User: How does this starting nanobody sit on its target, a DNA-entry nuclease from Brevibacillus?

Target: MMFHPDFHPNQGKPFSDEETAYLCKFYATDTLKSLSLALGRLEKSLEYRIKYLKKKALFDYYRAKWDRQMNA

Nanobody: QVQLQESGGGLVQPGGSLRLSCAASGLTFLPAVMGWFRQAPGKEREFVAMINRFTGYTDYADSVKGRFTISRDNGKNTVYLQMDSLKPEDTAVYYCAAMRRYTDLLPPPGEYDSWGQGTQVTVSS

Computed backbone of the complex, before any changes:
Amino acid sequence: MMFHPDFHPNQGKPFSDEETAYLCKFYATDTLKSLSLALGRLEKSLEYRIKYLKKKALFDYYRAKWDRQMNA
Amino acid sequence: QVQLQESGGGLVQPGGSLRLSCAASGLTFLPAVMGWFRQAPGKEREFVAMINRFTGYTDYADSVKGRFTISRDNGKNTVYLQMDSLKPEDTAVYYCAAMRRYTDLLPPPGEYDSWGQGTQVTVSS
Repeated sequence: MMFHPDFHPNQGKPFSDEETAYLCKFYATDTLKSLSLALGRLEKSLEYRIKYLKKKALFDYYRAKWDRQMNA
Repeated sequence: QVQLQESGGGLVQPGGSLRLSCAASGLTFLPAVMGWFRQAPGKEREFVAMINRFTGYTDYADSVKGRFTISRDNGKNTVYLQMDSLKPEDTAVYYCAAMRRYTDLLPPPGEYDSWGQGTQVTVSS
């Protein structure tokens, strides 16, 4: 989906820890379309974020961070 | 589990205003969606308003559009419902609700996984 300011209000903004944790936690269970809706960012930007986090070995860290913060 | 506590209900005259608050606790990360529902005696619980916490997207029931405004405080774990131009038909118990995941633009009530205890709003002369 092409950029649209009404659907992608966060596109181009830095990812917060909270957004990153949400993305990593639900990446395996939610479609990129749903994640794009939730975070207000292009699907491609989410894919690049995931690729970056996996390259830096941070994906599992953020996925686990969501569990520690939401399931306390 | 997130704990939700409503406040701000009360008795008000028609045309008056109230501001409801819902505080979320027990979490460092807040749910993706927070919203308000209401239930009048003998009626089904109905959707009032919702906000996507990441994007600021809001939606309202047709019956409250233009009169109610949902908002959130980024510095606090609180969501507000500003209710203006209140009518007797707005009399109900108002419930705060939360949804961990946001996957539908218009989520059905069953998608909300946390609920508050409710706060009474009464609009009467």

Reply: With each chain numbered sequentially, the binder's F29 in CDR1 lies against the target's E18, A21, K65, W66 and Q69. In CDR2, R53 forms a salt bridge with target E18, and F54 nestles among E18, E19, Y22, A38 and L39. In CDR3, R101 pairs with target D30, and Y102 rests on L37 and A38. All structures and binding changes here are computed, not measured in a lab.

User: Does the L30Y, Y102M mutant hold the target more tightly?

Reply: Seemingly not; its predicted grip loosens. Both positions keep their backbone hydrogen bonds, to target E18 and Y22 respectively. Methionine loses the ring's contacts with target L37 and A38, which may be the cost.

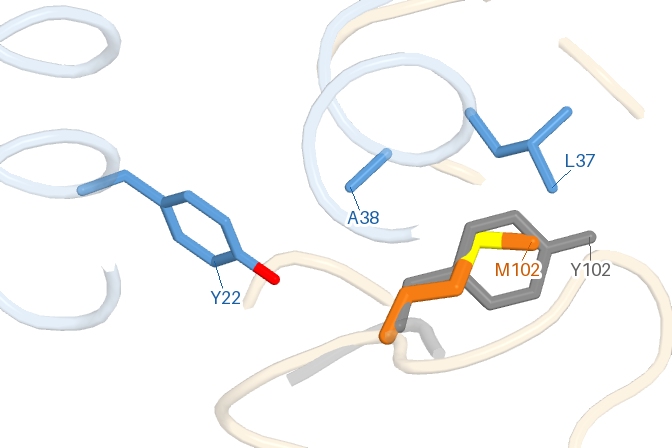
Y102M near target Y22, L37 and A38, with the old side chain gray, the new one orange and the target blue. Throughout, dashed lines are the polar contacts of just the one model drawn; only those that persist from model to model count as bonds in the text.

User: If built, would F29I with N52R beat the parent sequence?

Reply: Probably not; it is expected to fall short. I29 retains only target E18 and Q69 from phenylalanine's contacts. The long R52 gives up asparagine's hydrogen bond to the target's A38 backbone and just grazes L37. New contacts from binder Y57 apparently don't compensate.

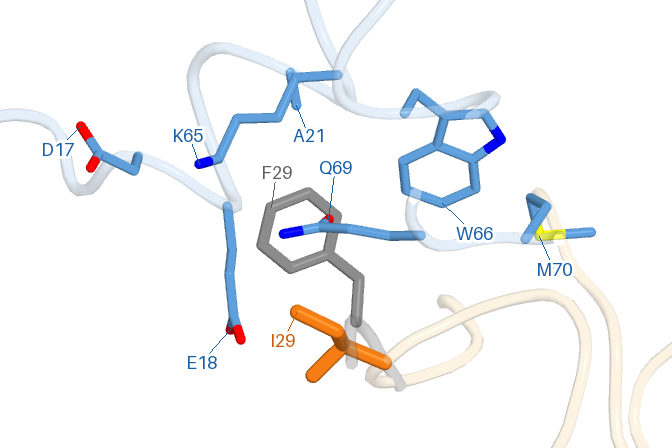
F29I near target E18, A21, K65, W66 and Q69.

User: Does A32T with F54Y bind more tightly or more loosely?

Reply: More loosely, in the prediction. A32 sits against target Y22, which threonine only brushes, and Y54 loses target A38. Both sites may be too snug for extra atoms.

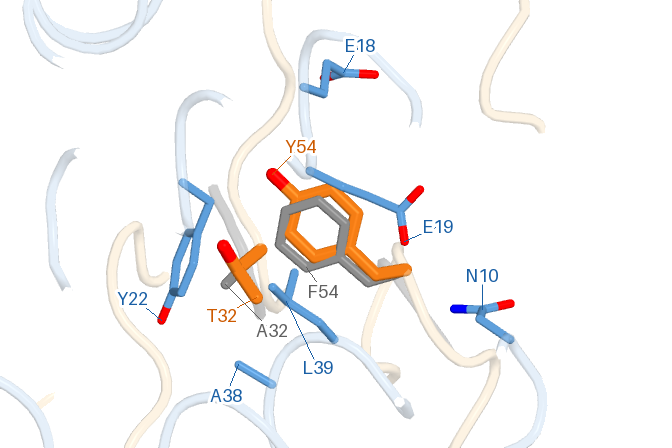
F54Y and A32T near target E18, E19, Y22, A38 and L39.

User: How is binding affected by F54S and Y102F?

Reply: Very negatively, as modelled. F102 preserves tyrosine's contacts. S54 adds a hydrogen bond to target N10 but abandons all the ring's packing, making that emptied site the likelier cause.

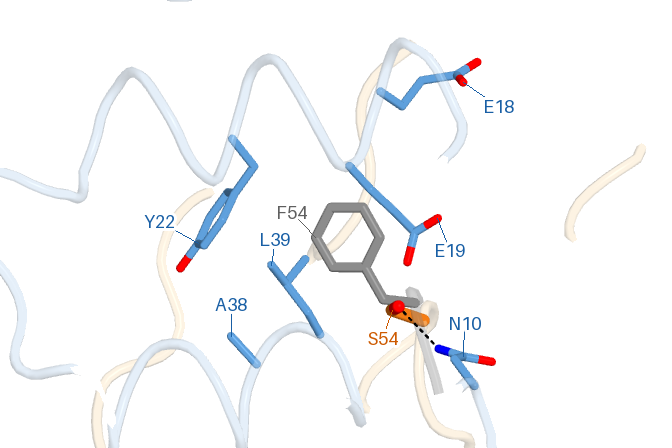
F54S near target N10, E18, E19, Y22, A38 and L39.

User: Does R53G with T103P tighten the hold?

Reply: Seemingly not; the computed hold weakens. Glycine removes the salt bridge to target E18, and proline largely loses threonine's contact with target S34. Binder D104 also ends up near target D30, where like charges could repel.

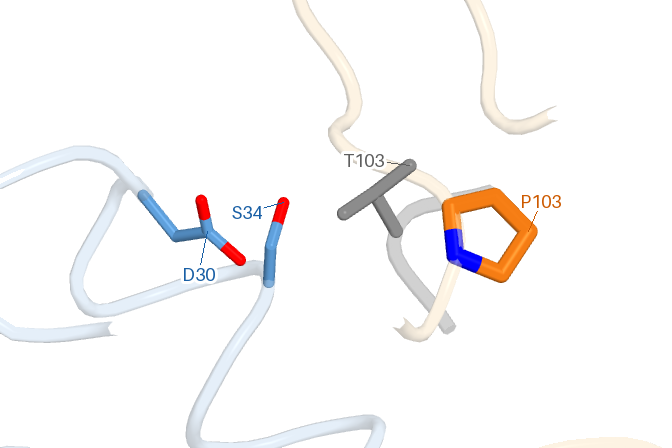
T103P near target D30 and S34.

User: Would an F29G, L30I mutant outdo the parent sequence?

Reply: Most likely, yes, by the prediction, and it becomes the parent sequence. CDR1 rearranges: G29 trades the ring's packing for a backbone hydrogen bond to target W66, and I30 moves from target E18 to Q69 and M70. Binder T28 bonds to M70's backbone. Glycine's flexibility may permit this fit, though neither edit is tested alone.

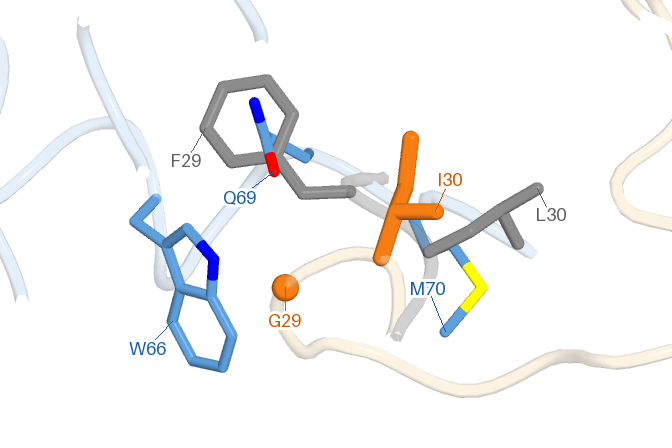
F29G and L30I near target W66, Q69 and M70, with the old binder laid onto the new pose.

User: Is binding tighter or looser with G29F and L105D?

Reply: Far looser, it is predicted, with no reliable placement on the target. G29's backbone bonds to target W66 in the parent sequence, and the rearranged loop may no longer accommodate a ring. Alternatively, a charge may be unwelcome where L105 skims the target's hydrophobic L37.

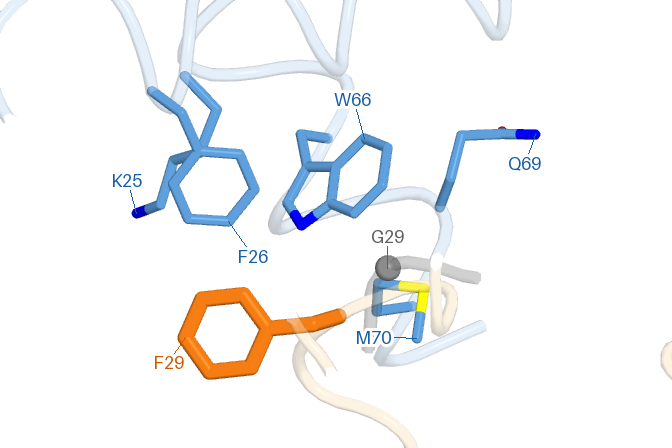
G29F near target K25, F26, W66, Q69 and M70.

User: What do P31I and L105R do to binding?

Reply: They lower predicted binding. I31 loses proline's contact with target M70, while R105 only grazes target F7 and L37. The backbone bonds from binder T28 and G29 disappear, so the rigid proline may help shape CDR1.

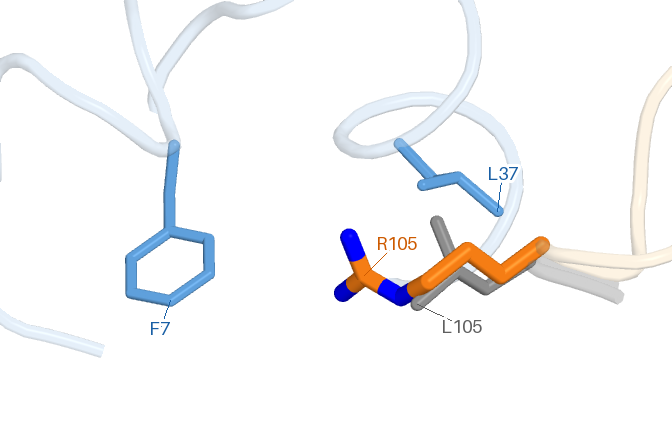
L105R near target F7 and L37.

User: Does R53Y with R101L grip more firmly?

Reply: Seemingly not; the modelled grip slackens. Y53 hydrogen-bonds to target E18, which R53 now hardly reaches. But leucine loses R101's contact with target F26 and cannot form its salt bridge with target D30. CDR1 also loses backbone bonds.

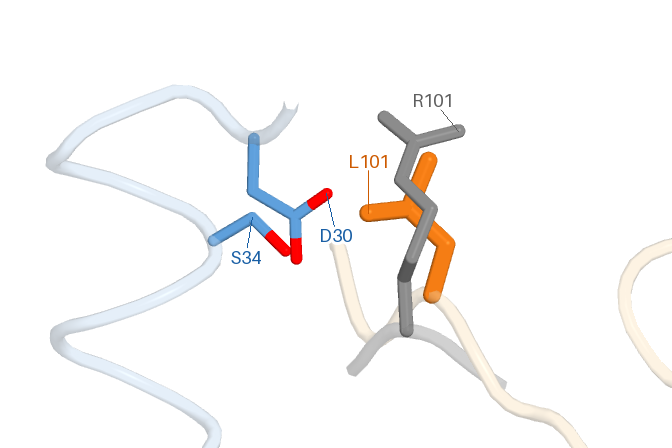
R101L near target D30 and S34, with the old binder laid onto the new pose.

User: Would R53G with R100L surpass the parent sequence?

Reply: Most likely, yes; predicted binding improves, and both edits carry forward. R100 touches target W66 but puts a positive charge near K25. Leucine removes that probable repulsion and lies against both W66 and M70. G53 makes no lasting contact, but R53's was already marginal, unlike in the earlier R53G mutant. CDR1 shifts too, with G26 and T28 bonding to the backbone of target A72 and Q69.

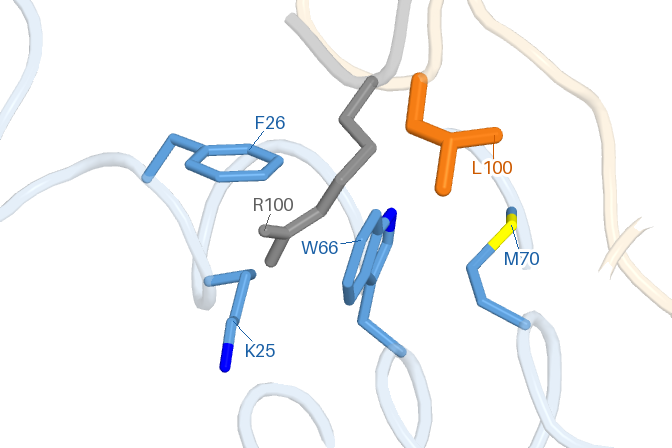
R100L near target K25, F26, W66 and M70.

User: Does L27R with T55V bind more tightly or more loosely?

Reply: Much more loosely, as computed, and no convincing complex emerges. L27 rests on target M70, a greasy partner for a charged replacement. T55 touches target P9 and L39, and valine keeps its shape but lacks its hydroxyl. Either edit could be responsible.

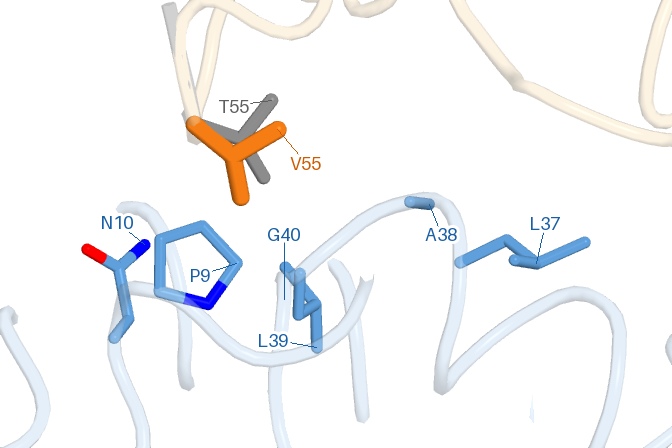
T55V near target P9, N10, L37, A38 and L39.

User: How does binding respond to L100M and R101D?

Reply: Very badly in the prediction, which finds no dependable binding position. Methionine keeps the hydrophobic character suited to target W66 and M70. Aspartate swaps the partner of target D30 for a like charge, so it is the stronger suspect.

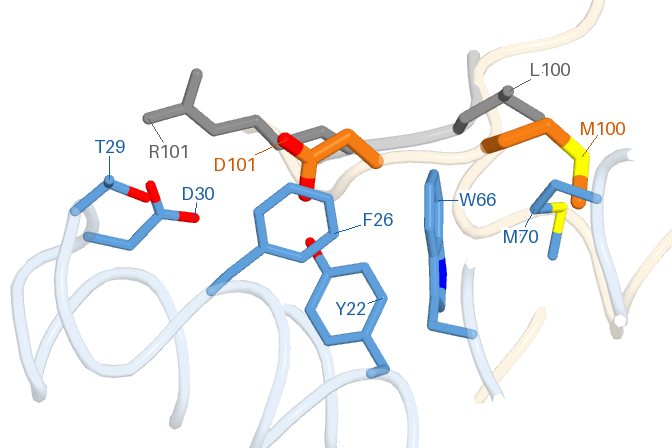
R101D and L100M near target F26, D30, W66 and M70, with the mutant laid onto the earlier design's pose.

User: Does G26F with T28S hold on more tightly?

Reply: Seemingly not; its predicted grip stays similar, and the parent sequence is kept. Position 26 still bonds to target A72 and position 28 to Q69, though serine loses threonine's packing on A72. Both bonds link backbones, which may explain the tolerance.

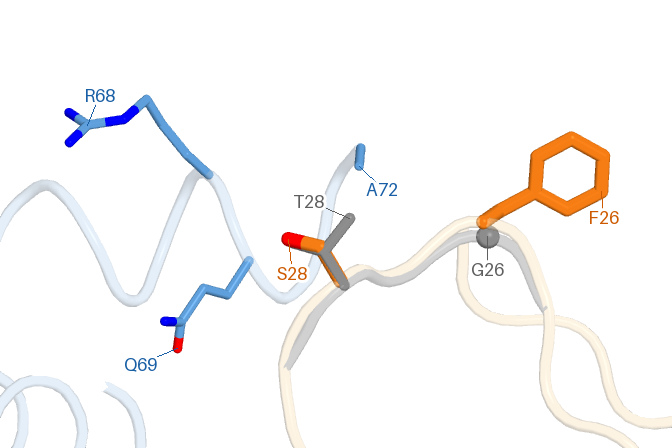
T28S and G26F near target R68, Q69 and A72.

User: If made, would P107R with P108G beat the parent sequence?

Reply: Most likely, yes; it is predicted to bind better and becomes the parent sequence. Neither position steadily touches the target before or after, and binder T103 even loses target S34. The contacts don't explain the gain, though removing two prolines might let CDR3 settle differently.

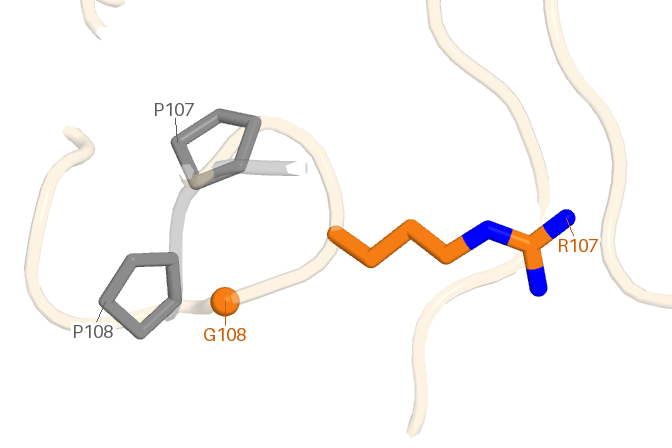
P107R and P108G, with the old binder laid onto the new pose and no target residue close enough to draw.

User: Is the P31T, L100Q mutant tighter or looser?

Reply: Looser, by the prediction. Polar Q100 keeps target M70 but loses W66, which probably prefers leucine's hydrocarbon. T31 loses proline's faint contact with M70, and binder G29 loses its backbone bond to target Q69.

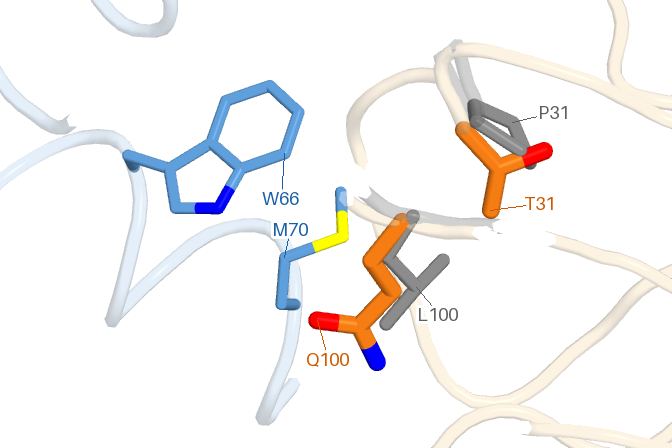
L100Q and P31T near target W66 and M70.

User: How is binding affected by L27Y and T28I?

Reply: Negatively, as modelled. Both larger side chains keep their contacts and add packing on target Q69. However, binder G26 and G29 lose their backbone bonds, and L100 leaves target W66. The extra bulk may push the loop out of position.

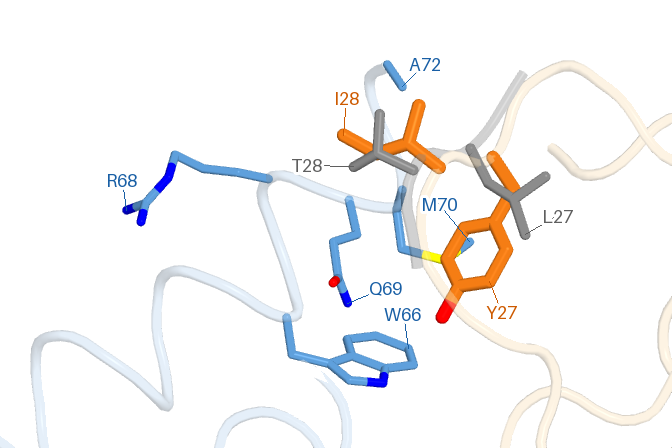
T28I and L27Y near target W66, Q69, M70 and A72.

User: Which design is best overall?

Reply: The one carrying F29G, L30I, R53G, R100L, P107R and P108G. Its modelled interface is confident, and it is predicted to bind far better than the start.

Its sequence: QVQLQESGGGLVQPGGSLRLSCAASGLTGIPAVMGWFRQAPGKEREFVAMINGFTGYTDYADSVKGRFTISRDNGKNTVYLQMDSLKPEDTAVYYCAAMLRYTDLLRGPGEYDSWGQGTQVTVSS

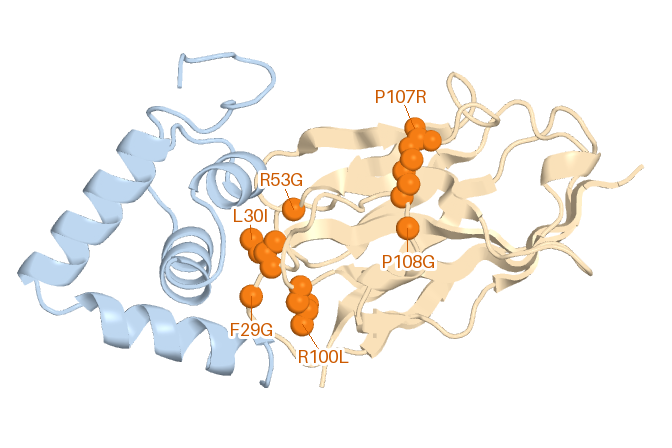
The final complex, with the target pale blue, the binder pale orange and side chains that differ from the start as orange spheres.

User: What does this target want from a binder?

Reply: With edits tested in pairs, individual roles are inferred. The predictions favor three anchors: the ring of F54 among target E18, E19, Y22, A38 and L39; an aromatic at 102 on target L37 and A38; and positive R101 opposite target D30. Around them, they favor a small A32 against target Y22, N52 bonding to target A38, and T55 beside target P9 and L39.

Toward the target's C-terminus, they favor hydrophobic L27 and L100 on M70, with L100 also covering W66. The CDR1 backbone at 26, 28 and 29 bonds to target A72 and Q69, apparently helped by G29 and P31, while I30 now rests on target E18. Replacing the prolines at 107 and 108 is also favored, for unclear reasons.

The predictions argue against shrinking F54, removing or reversing the charge at 101, putting polar or charged side chains at 27 or 100, and adding bulk that displaces the CDR1 backbone.